Interviewer: The target is a lipocalin-like protein from Flavobacteriaceae, possibly a single domain of it: MLITAQEKECFDIKNGKFKYLDSQSNEFIVKRIDSIQVDSCTTVNFVYHSKIHWKSECEYEMTVFKVNDSLYNQILGNVFEFKIMSIENNKIKLKTKTVNKKREMEYIMNILD

The starting binder is a nanobody: EVQLVESGGGLVQTGDSLRLSCAASGSISDYLAMAWFRQAPGKQRELVARVLSSGSTDYADFAKVRFTISRDTAKQTVYLQMSSLRPEDTAVYYCAVFRSISIYWGQGTQVTVSS

Predicted structure:
Amino acid sequence: MLITAQEKECFDIKNGKFKYLDSQSNEFIVKRIDSIQVDSCTTVNFVYHSKIHWKSECEYEMTVFKVNDSLYNQILGNVFEFKIMSIENNKIKLKTKTVNKKREMEYIMNILD
Amino acid sequence: EVQLVESGGGLVQTGDSLRLSCAASGSISDYLAMAWFRQAPGKQRELVARVLSSGSTDYADFAKVRFTISRDTAKQTVYLQMSSLRPEDTAVYYCAVFRSISIYWGQGTQVTVSS
């Protein structure tokens, strides 16, 4: 364990492995490599692939380009916007918006490695 | 927010039939599918059947002959008609609604099939 007291910056999480729970406690394992993100649900057979476009140091867009079930074909090409609010204790706090109501949703994404 | 309430579970004997119901509260006008899953003790949750917003249905292999999924769009309710029940059908049955990338789950209803 080399450095455990330093806070990670947004640059440090452009690649990595993460985990999050959605509002319904569905768990997703996330892998992000070279601007490609793969989200895999652990409770059902649902996997989707997205392109990540960084708009600024701590803001990015995620565009879905591949799904593993034709049920989800309607979300292909959808763009989700995220703002990283903090990175503390291997937890990333994120905000995102819903399109129609302009509501902001908050998520915690745990850094796995 | 979407809330799902399952009902219709219970203790039955091999060969019996049951009809499960799941009512959704809140708006689901943009949903992709409604589905039934089940989870037996010590096992992973598995798809039983789903009905897409188009009306098309999909079934797990074990359910294709004995189970029928249907829906009442006006009531935002999905049903699972289970026939010729066997002890291996014993599980908690969960209703699910798929919206965008989110999956909404009910609390589950227990189905127990005795020999």

Numbering runs sequentially along each chain, with no antibody scheme. Where is the site?

Designer: It spans the target's strand residues Asp22, Asn26, Phe28, Phe46, Tyr48 and Phe80, loop residues Gln24, Thr43, Val44, Asp69, Leu71 and Tyr72, and helical Gln74 and Ile75. All structures and binding effects here are computed, not measured. Each step is compared with the parent sequence, meaning the best design so far.

Interviewer: What is the predicted effect of Leu32Val, in CDR1?

Designer: Negative. The binder's Leu32 rests against the target's Leu71, Tyr72 and Gln74, and with valine no reliable binding pose emerges. The shorter side chain probably cannot span that patch, so leucine stays.

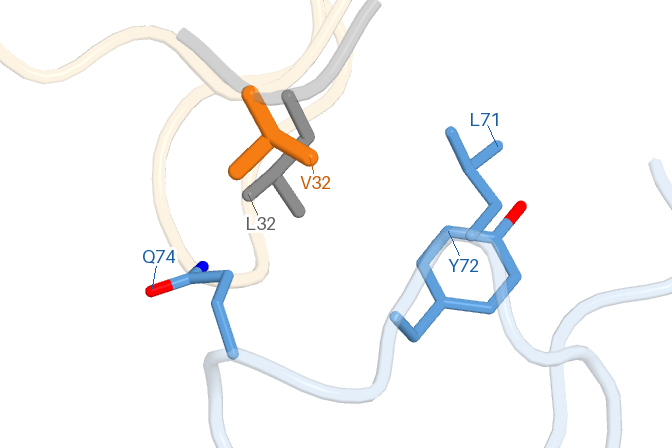
Leu32Val beside the target's Leu71, Tyr72 and Gln74, with the old side chain gray, the new one orange and target residues blue. Throughout, dashed lines are the polar contacts of just the one model drawn; the discussion ignores those that don't recur across predictions.

Interviewer: Is Ile103Ser, in CDR3, expected to keep, gain or lose binding?

Designer: Likely to lose a great deal. The binder's Ile103 makes a backbone hydrogen bond to the target's Asn26, while the serine variant has no dependable pose. Serine has the same backbone atoms, so the branched side chain may be what holds them in place.

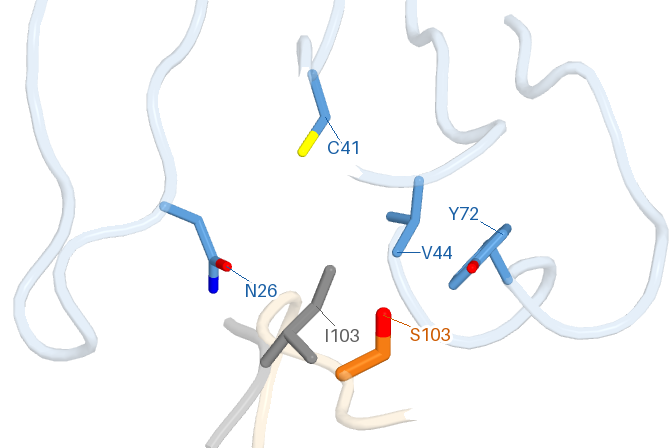
Ile103Ser with the target's Asn26, Cys41, Val44 and Tyr72.

Interviewer: Could Ile101Met, also in CDR3, boost binding?

Designer: Yes, a boost is predicted. Isoleucine touches the target's Phe46 and Tyr48, whereas methionine meets Tyr48, Ile75 and Phe80. Its long, flexible chain seems to reach further into this hydrophobic pocket. The binder's Ser102 also gains a hydrogen bond to the target's Asp22, and Ile103 now touches the target's Val44. Met101 enters the parent sequence.

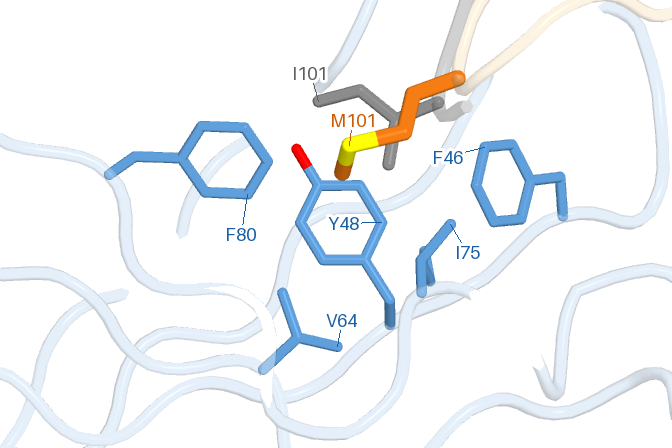
Ile101Met among the target's Phe46, Tyr48, Val64, Ile75 and Phe80.

Interviewer: If we introduce Ser100Gly next door, should we expect an improvement?

Designer: Yes, improvement is expected, and Gly100 is carried forward. Both serine and glycine only graze the target's Tyr72, so the contacts don't explain the gain.

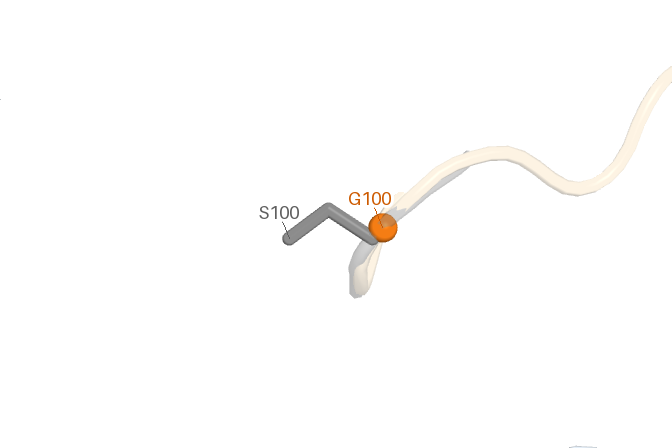
Ser100Gly, with no target residue close enough to be drawn.

Interviewer: Up, down or flat: where does Arg50Met, in CDR2, send predicted binding?

Designer: Sharply down. The binder's Arg50 forms a salt bridge with the target's Asp69 and lies against Leu71. Methionine offers a greasy chain but no charge, and the complex is no longer modelled with confidence. Losing the salt bridge is a plausible cause.

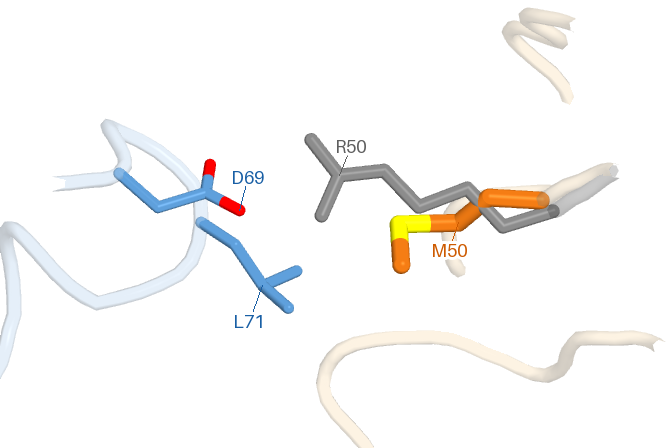
Arg50Met laid onto the parent's pose, with the target's Asp69 and Leu71.

Interviewer: What does Phe98Ile, in CDR3, do to predicted binding?

Designer: The effect is strongly negative. In the current parent sequence, Phe98 bridges the target's Val44, Leu71 and Tyr72. Isoleucine keeps the last two but misses Val44. The binder's Ser102 also loses hydrogen bonds to the target's Asp22 and Asn26, and Ile103 stops packing against Asn26. The broad ring may brace the whole loop.

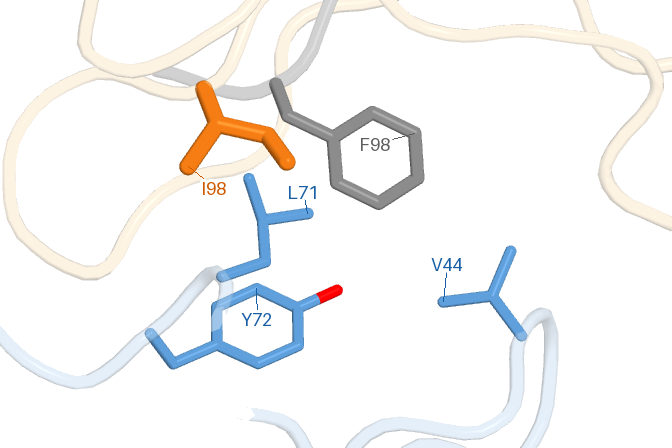
Phe98Ile with the target's Val44, Leu71 and Tyr72.

Interviewer: Back in CDR1, should Leu32Phe keep, gain or lose binding?

Designer: It is predicted to lose heavily. Of leucine's three target partners, phenylalanine retains only Gln74. The binder's Ala33, Phe98 and Met101 also come away from the target's Leu71, Val44 and Phe46, respectively, the last being a contact methionine has in the current parent sequence. The ring is probably too bulky to sit where leucine does.

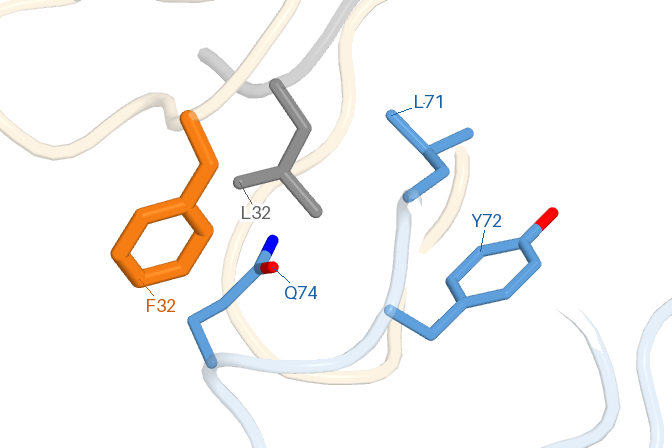
Leu32Phe with the target's Leu71, Tyr72 and Gln74.

Interviewer: Could Leu32Pro strengthen binding?

Designer: No, it likely weakens it greatly. Proline makes no stable contact with the target, and the binder shifts. Its Phe98 gains a backbone hydrogen bond to the target's Gln74, and Ile103 reaches the target's Phe46. But Phe98 leaves Val44, Met101 leaves Phe46, and Ser102 loses its bond to Asp22. Taken together, the substitutions at 32 suggest that leucine's particular length and shape matter.

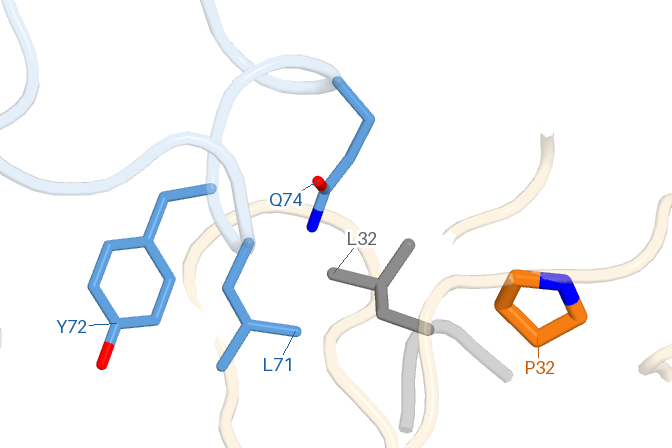
Leu32Pro with the target's Leu71, Tyr72 and Gln74.

Interviewer: With Ile103Thr, should we expect a better binder?

Designer: Yes, a gain is expected. Threonine preserves the backbone hydrogen bond to the target's Asn26 and the contact with Val44, giving up only isoleucine's packing against Asn26. Unlike serine, it shares isoleucine's branching at the beta carbon, which may support an extended backbone. Its smaller, more polar side chain might also suit the neighboring asparagine, though no new contact shows this. Thr103 joins the parent sequence.

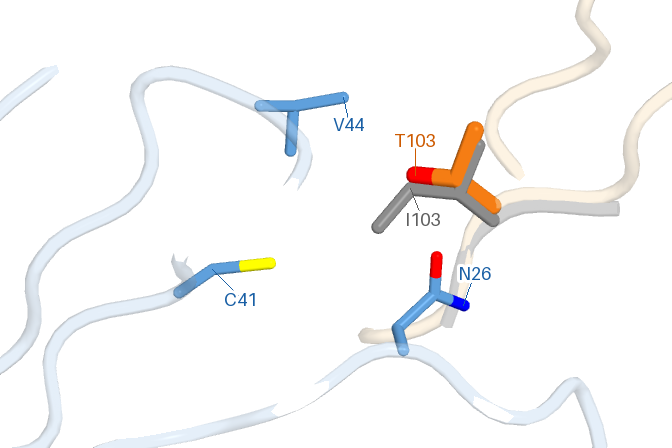
Ile103Thr with the target's Asn26, Cys41 and Val44.

Interviewer: Is the prediction for Met101Val up, down or flat?

Designer: Down. Methionine here contacts the target's Phe46, Tyr48, Ile75 and Phe80, while valine reaches only Phe46 and Ile75. Like the original isoleucine, it appears too short to fill the pocket.

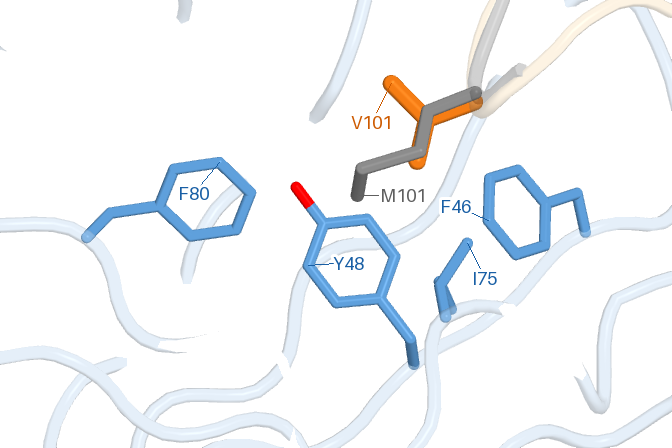
Met101Val among the target's Phe46, Tyr48, Ile75 and Phe80.

Interviewer: And the computed effect of Met101Trp, in brief?

Designer: Very negative. Tryptophan keeps the target's Tyr48, Ile75 and Phe80 and adds Met62 and Val64, but loses Phe46. Touching more residues need not mean fitting better. A large, rigid ring system may strain a pocket that methionine can bend to fit.

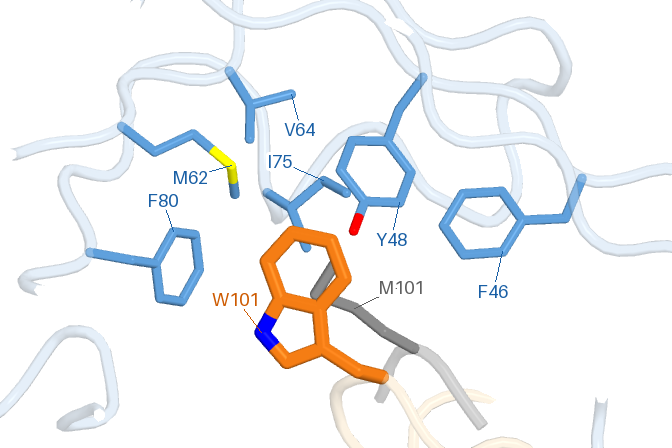
Met101Trp among the target's Phe46, Tyr48, Met62, Val64, Ile75 and Phe80.

Interviewer: Would Ser102Phe, in CDR3, be expected to hold, gain or lose binding?

Designer: To lose, by a wide margin. The binder's Ser102 hydrogen bonds to the target's Asp22 and Asn26, and with phenylalanine the pose becomes uncertain. The mutation removes a hydroxyl and puts a large nonpolar ring in a polar spot, and either could be responsible.

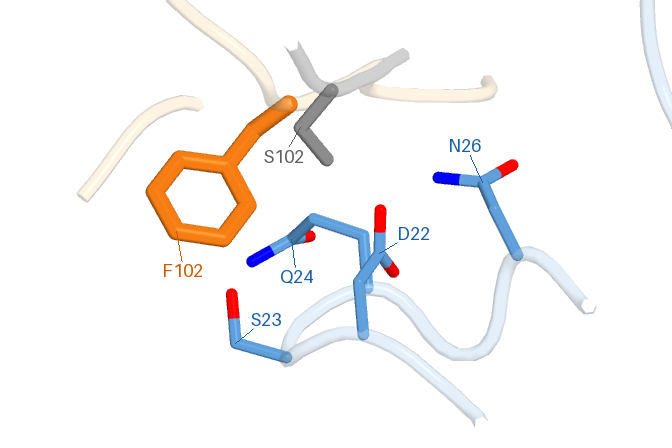
Ser102Phe laid onto the parent's pose, with the target's Asp22, Ser23, Gln24 and Asn26.

Interviewer: Could Gly100Gln raise affinity?

Designer: No, predicted binding stays about level, so the parent sequence keeps glycine. Both residues merely brush the target's Tyr72 and Gln74. Since glutamine does about as well, glycine's earlier advantage over serine is hard to attribute to small size or flexibility alone.

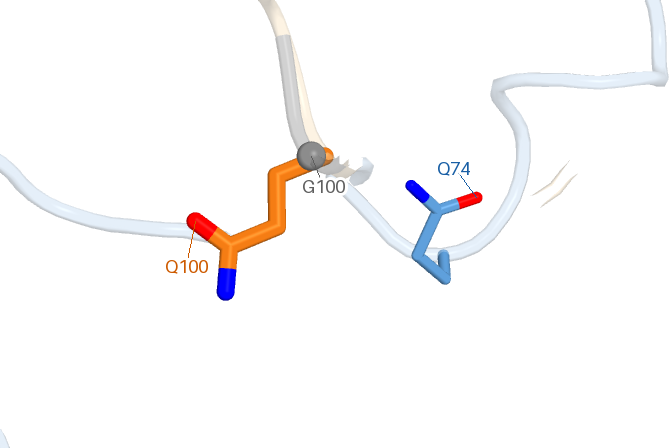
Gly100Gln near the target's Gln74.

Interviewer: If we introduce Arg50Lys, should the binder improve?

Designer: No, expect a steep decline. Lysine keeps the positive charge, yet no trustworthy pose replaces the one in which arginine meets the target's Asp69 and Leu71. So charge alone seems insufficient. Arginine's longer reach and flat guanidinium group, which can donate paired hydrogen bonds to a carboxylate, are missing from both lysine and methionine.

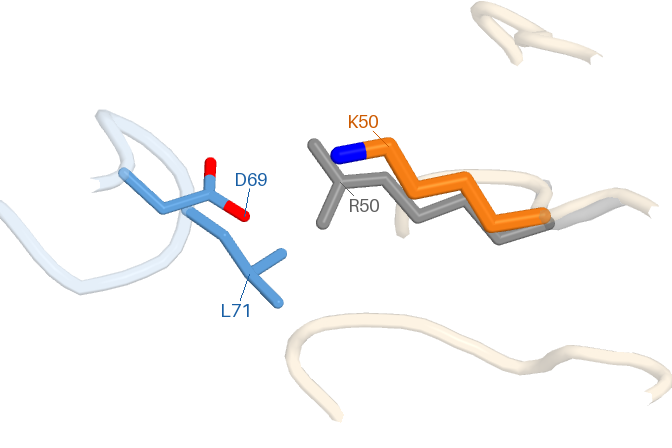
Arg50Lys laid onto the parent's pose, with the target's Asp69 and Leu71.

Interviewer: Up, down or flat for Tyr104Thr, in CDR3?

Designer: Down, in the prediction. Tyrosine lies against the target's Gln24, and threonine hydrogen bonds to it instead. Meanwhile the binder's Thr103 loses touch with the target's Val44. The new bond apparently does not repay the lost packing.

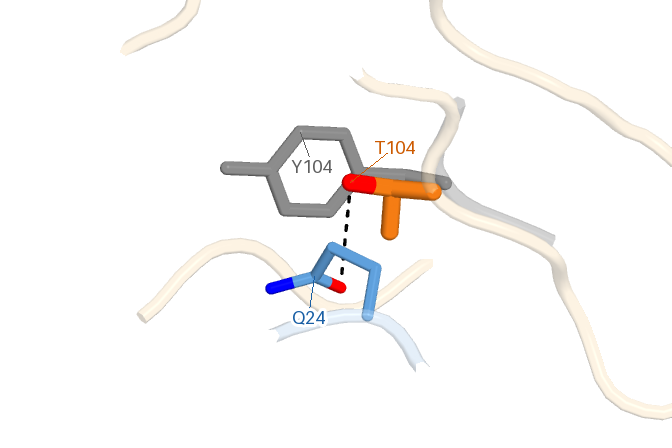
Tyr104Thr beside the target's Gln24.

Interviewer: What effect is predicted for Thr103Gln?

Designer: A large negative one. Glutamine retains the backbone bond to the target's Asn26 and the Val44 contact, and adds packing against Asn26 and a hydrogen bond to Tyr72. However, the binder's Ser102 loses its bond to Asn26. Like serine, glutamine lacks a beta branch, which fits the idea that shape at 103 positions this stretch of the loop.

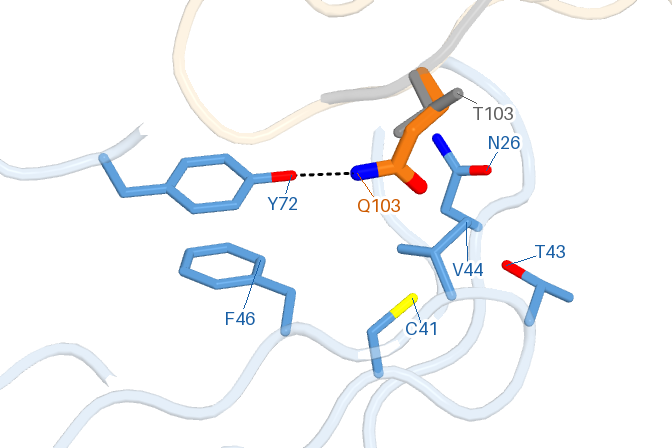
Thr103Gln with the target's Asn26, Cys41, Thr43, Val44, Phe46 and Tyr72.

Interviewer: Is Ala33Ser, in CDR1, likely to keep, gain or lose binding?

Designer: A major loss is predicted. The binder's Ala33 makes only glancing contact with the target's Leu71, yet serine leaves no convincing pose. So light a contact hardly explains it, though a hydroxyl may be unwelcome beside that hydrophobic residue.

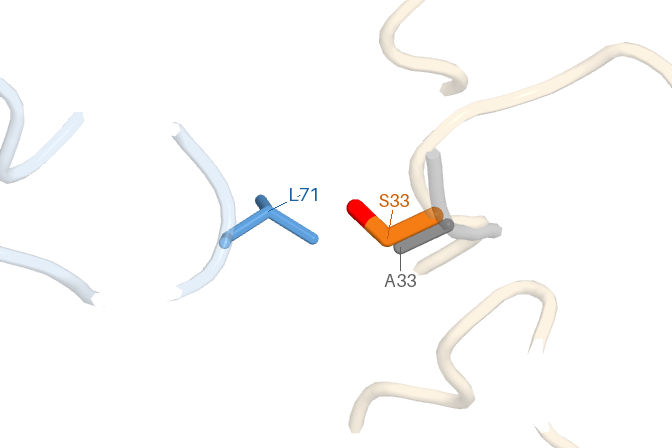
Ala33Ser laid onto the parent's pose, with the target's Leu71.

Interviewer: Could Ala33Leu boost binding?

Designer: No, it likely reduces it severely. Alanine's light touch on the target's Leu71 again gives way to an uncertain pose. Leucine is nonpolar, so polarity cannot account for both results. The position may simply have no room for more than a methyl group.

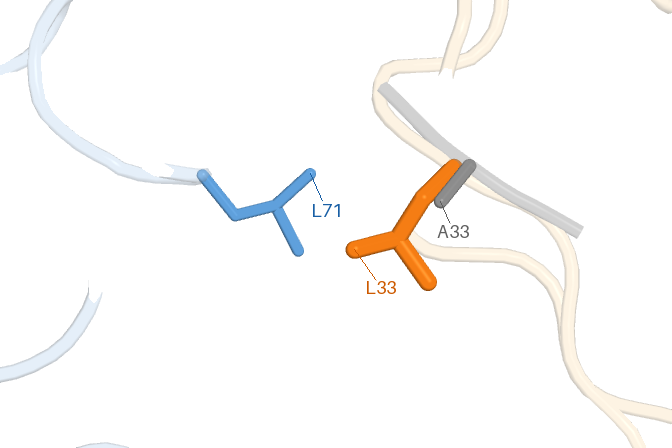
Ala33Leu laid onto the parent's pose, with the target's Leu71.

Interviewer: Which design comes out best overall?

Designer: The one carrying Ser100Gly, Ile101Met and Ile103Thr, all in CDR3. It is predicted to bind far better than the start, with a confidently modelled interface.

Its sequence is: EVQLVESGGGLVQTGDSLRLSCAASGSISDYLAMAWFRQAPGKQRELVARVLSSGSTDYADFAKVRFTISRDTAKQTVYLQMSSLRPEDTAVYYCAVFRGMSTYWGQGTQVTVSS

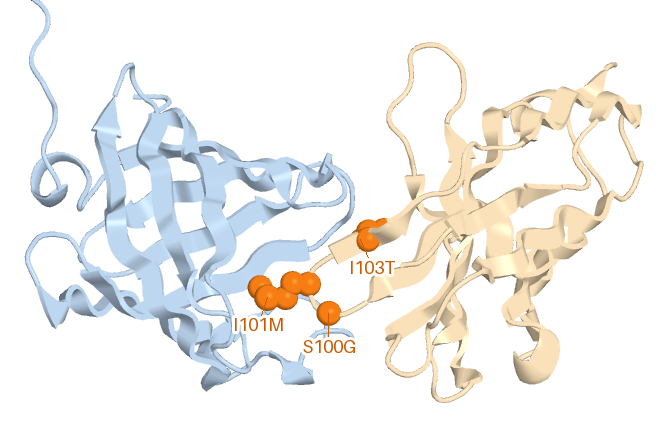
The whole final complex, with the target pale blue, the binder pale orange and the side chains that differ from the start as orange spheres.

Interviewer: So what does this target want from a binder?

Designer: Around the target's Leu71 and Tyr72, the predictions favor a close fit: leucine at binder position 32, a small alanine at 33, and phenylalanine at 98 stretching across to Val44. The target's Asp69 is best met by arginine at 50. The pocket lined by Phe46, Tyr48, Ile75 and Phe80 favors a long, flexible hydrophobic side chain at 101, with methionine the best of those tried.

Along the target's Asp22, Gln24 and Asn26, they favor serine's hydrogen bonds at 102, a beta-branched residue at 103, preferably threonine, and tyrosine's ring at 104. Position 100 takes glycine or glutamine about equally well. The binder's framework Phe37 and Trp105 also contact the target's Val44, and Trp105 hydrogen bonds to Asn26, but neither is tested by mutation.

The predictions argue against extra bulk at 32, 33, 101 and 102, shorter side chains at 32, 98 and 101, and lysine as a stand-in for arginine. They also discourage chasing a new hydrogen bond at the cost of the contacts its neighbors already make.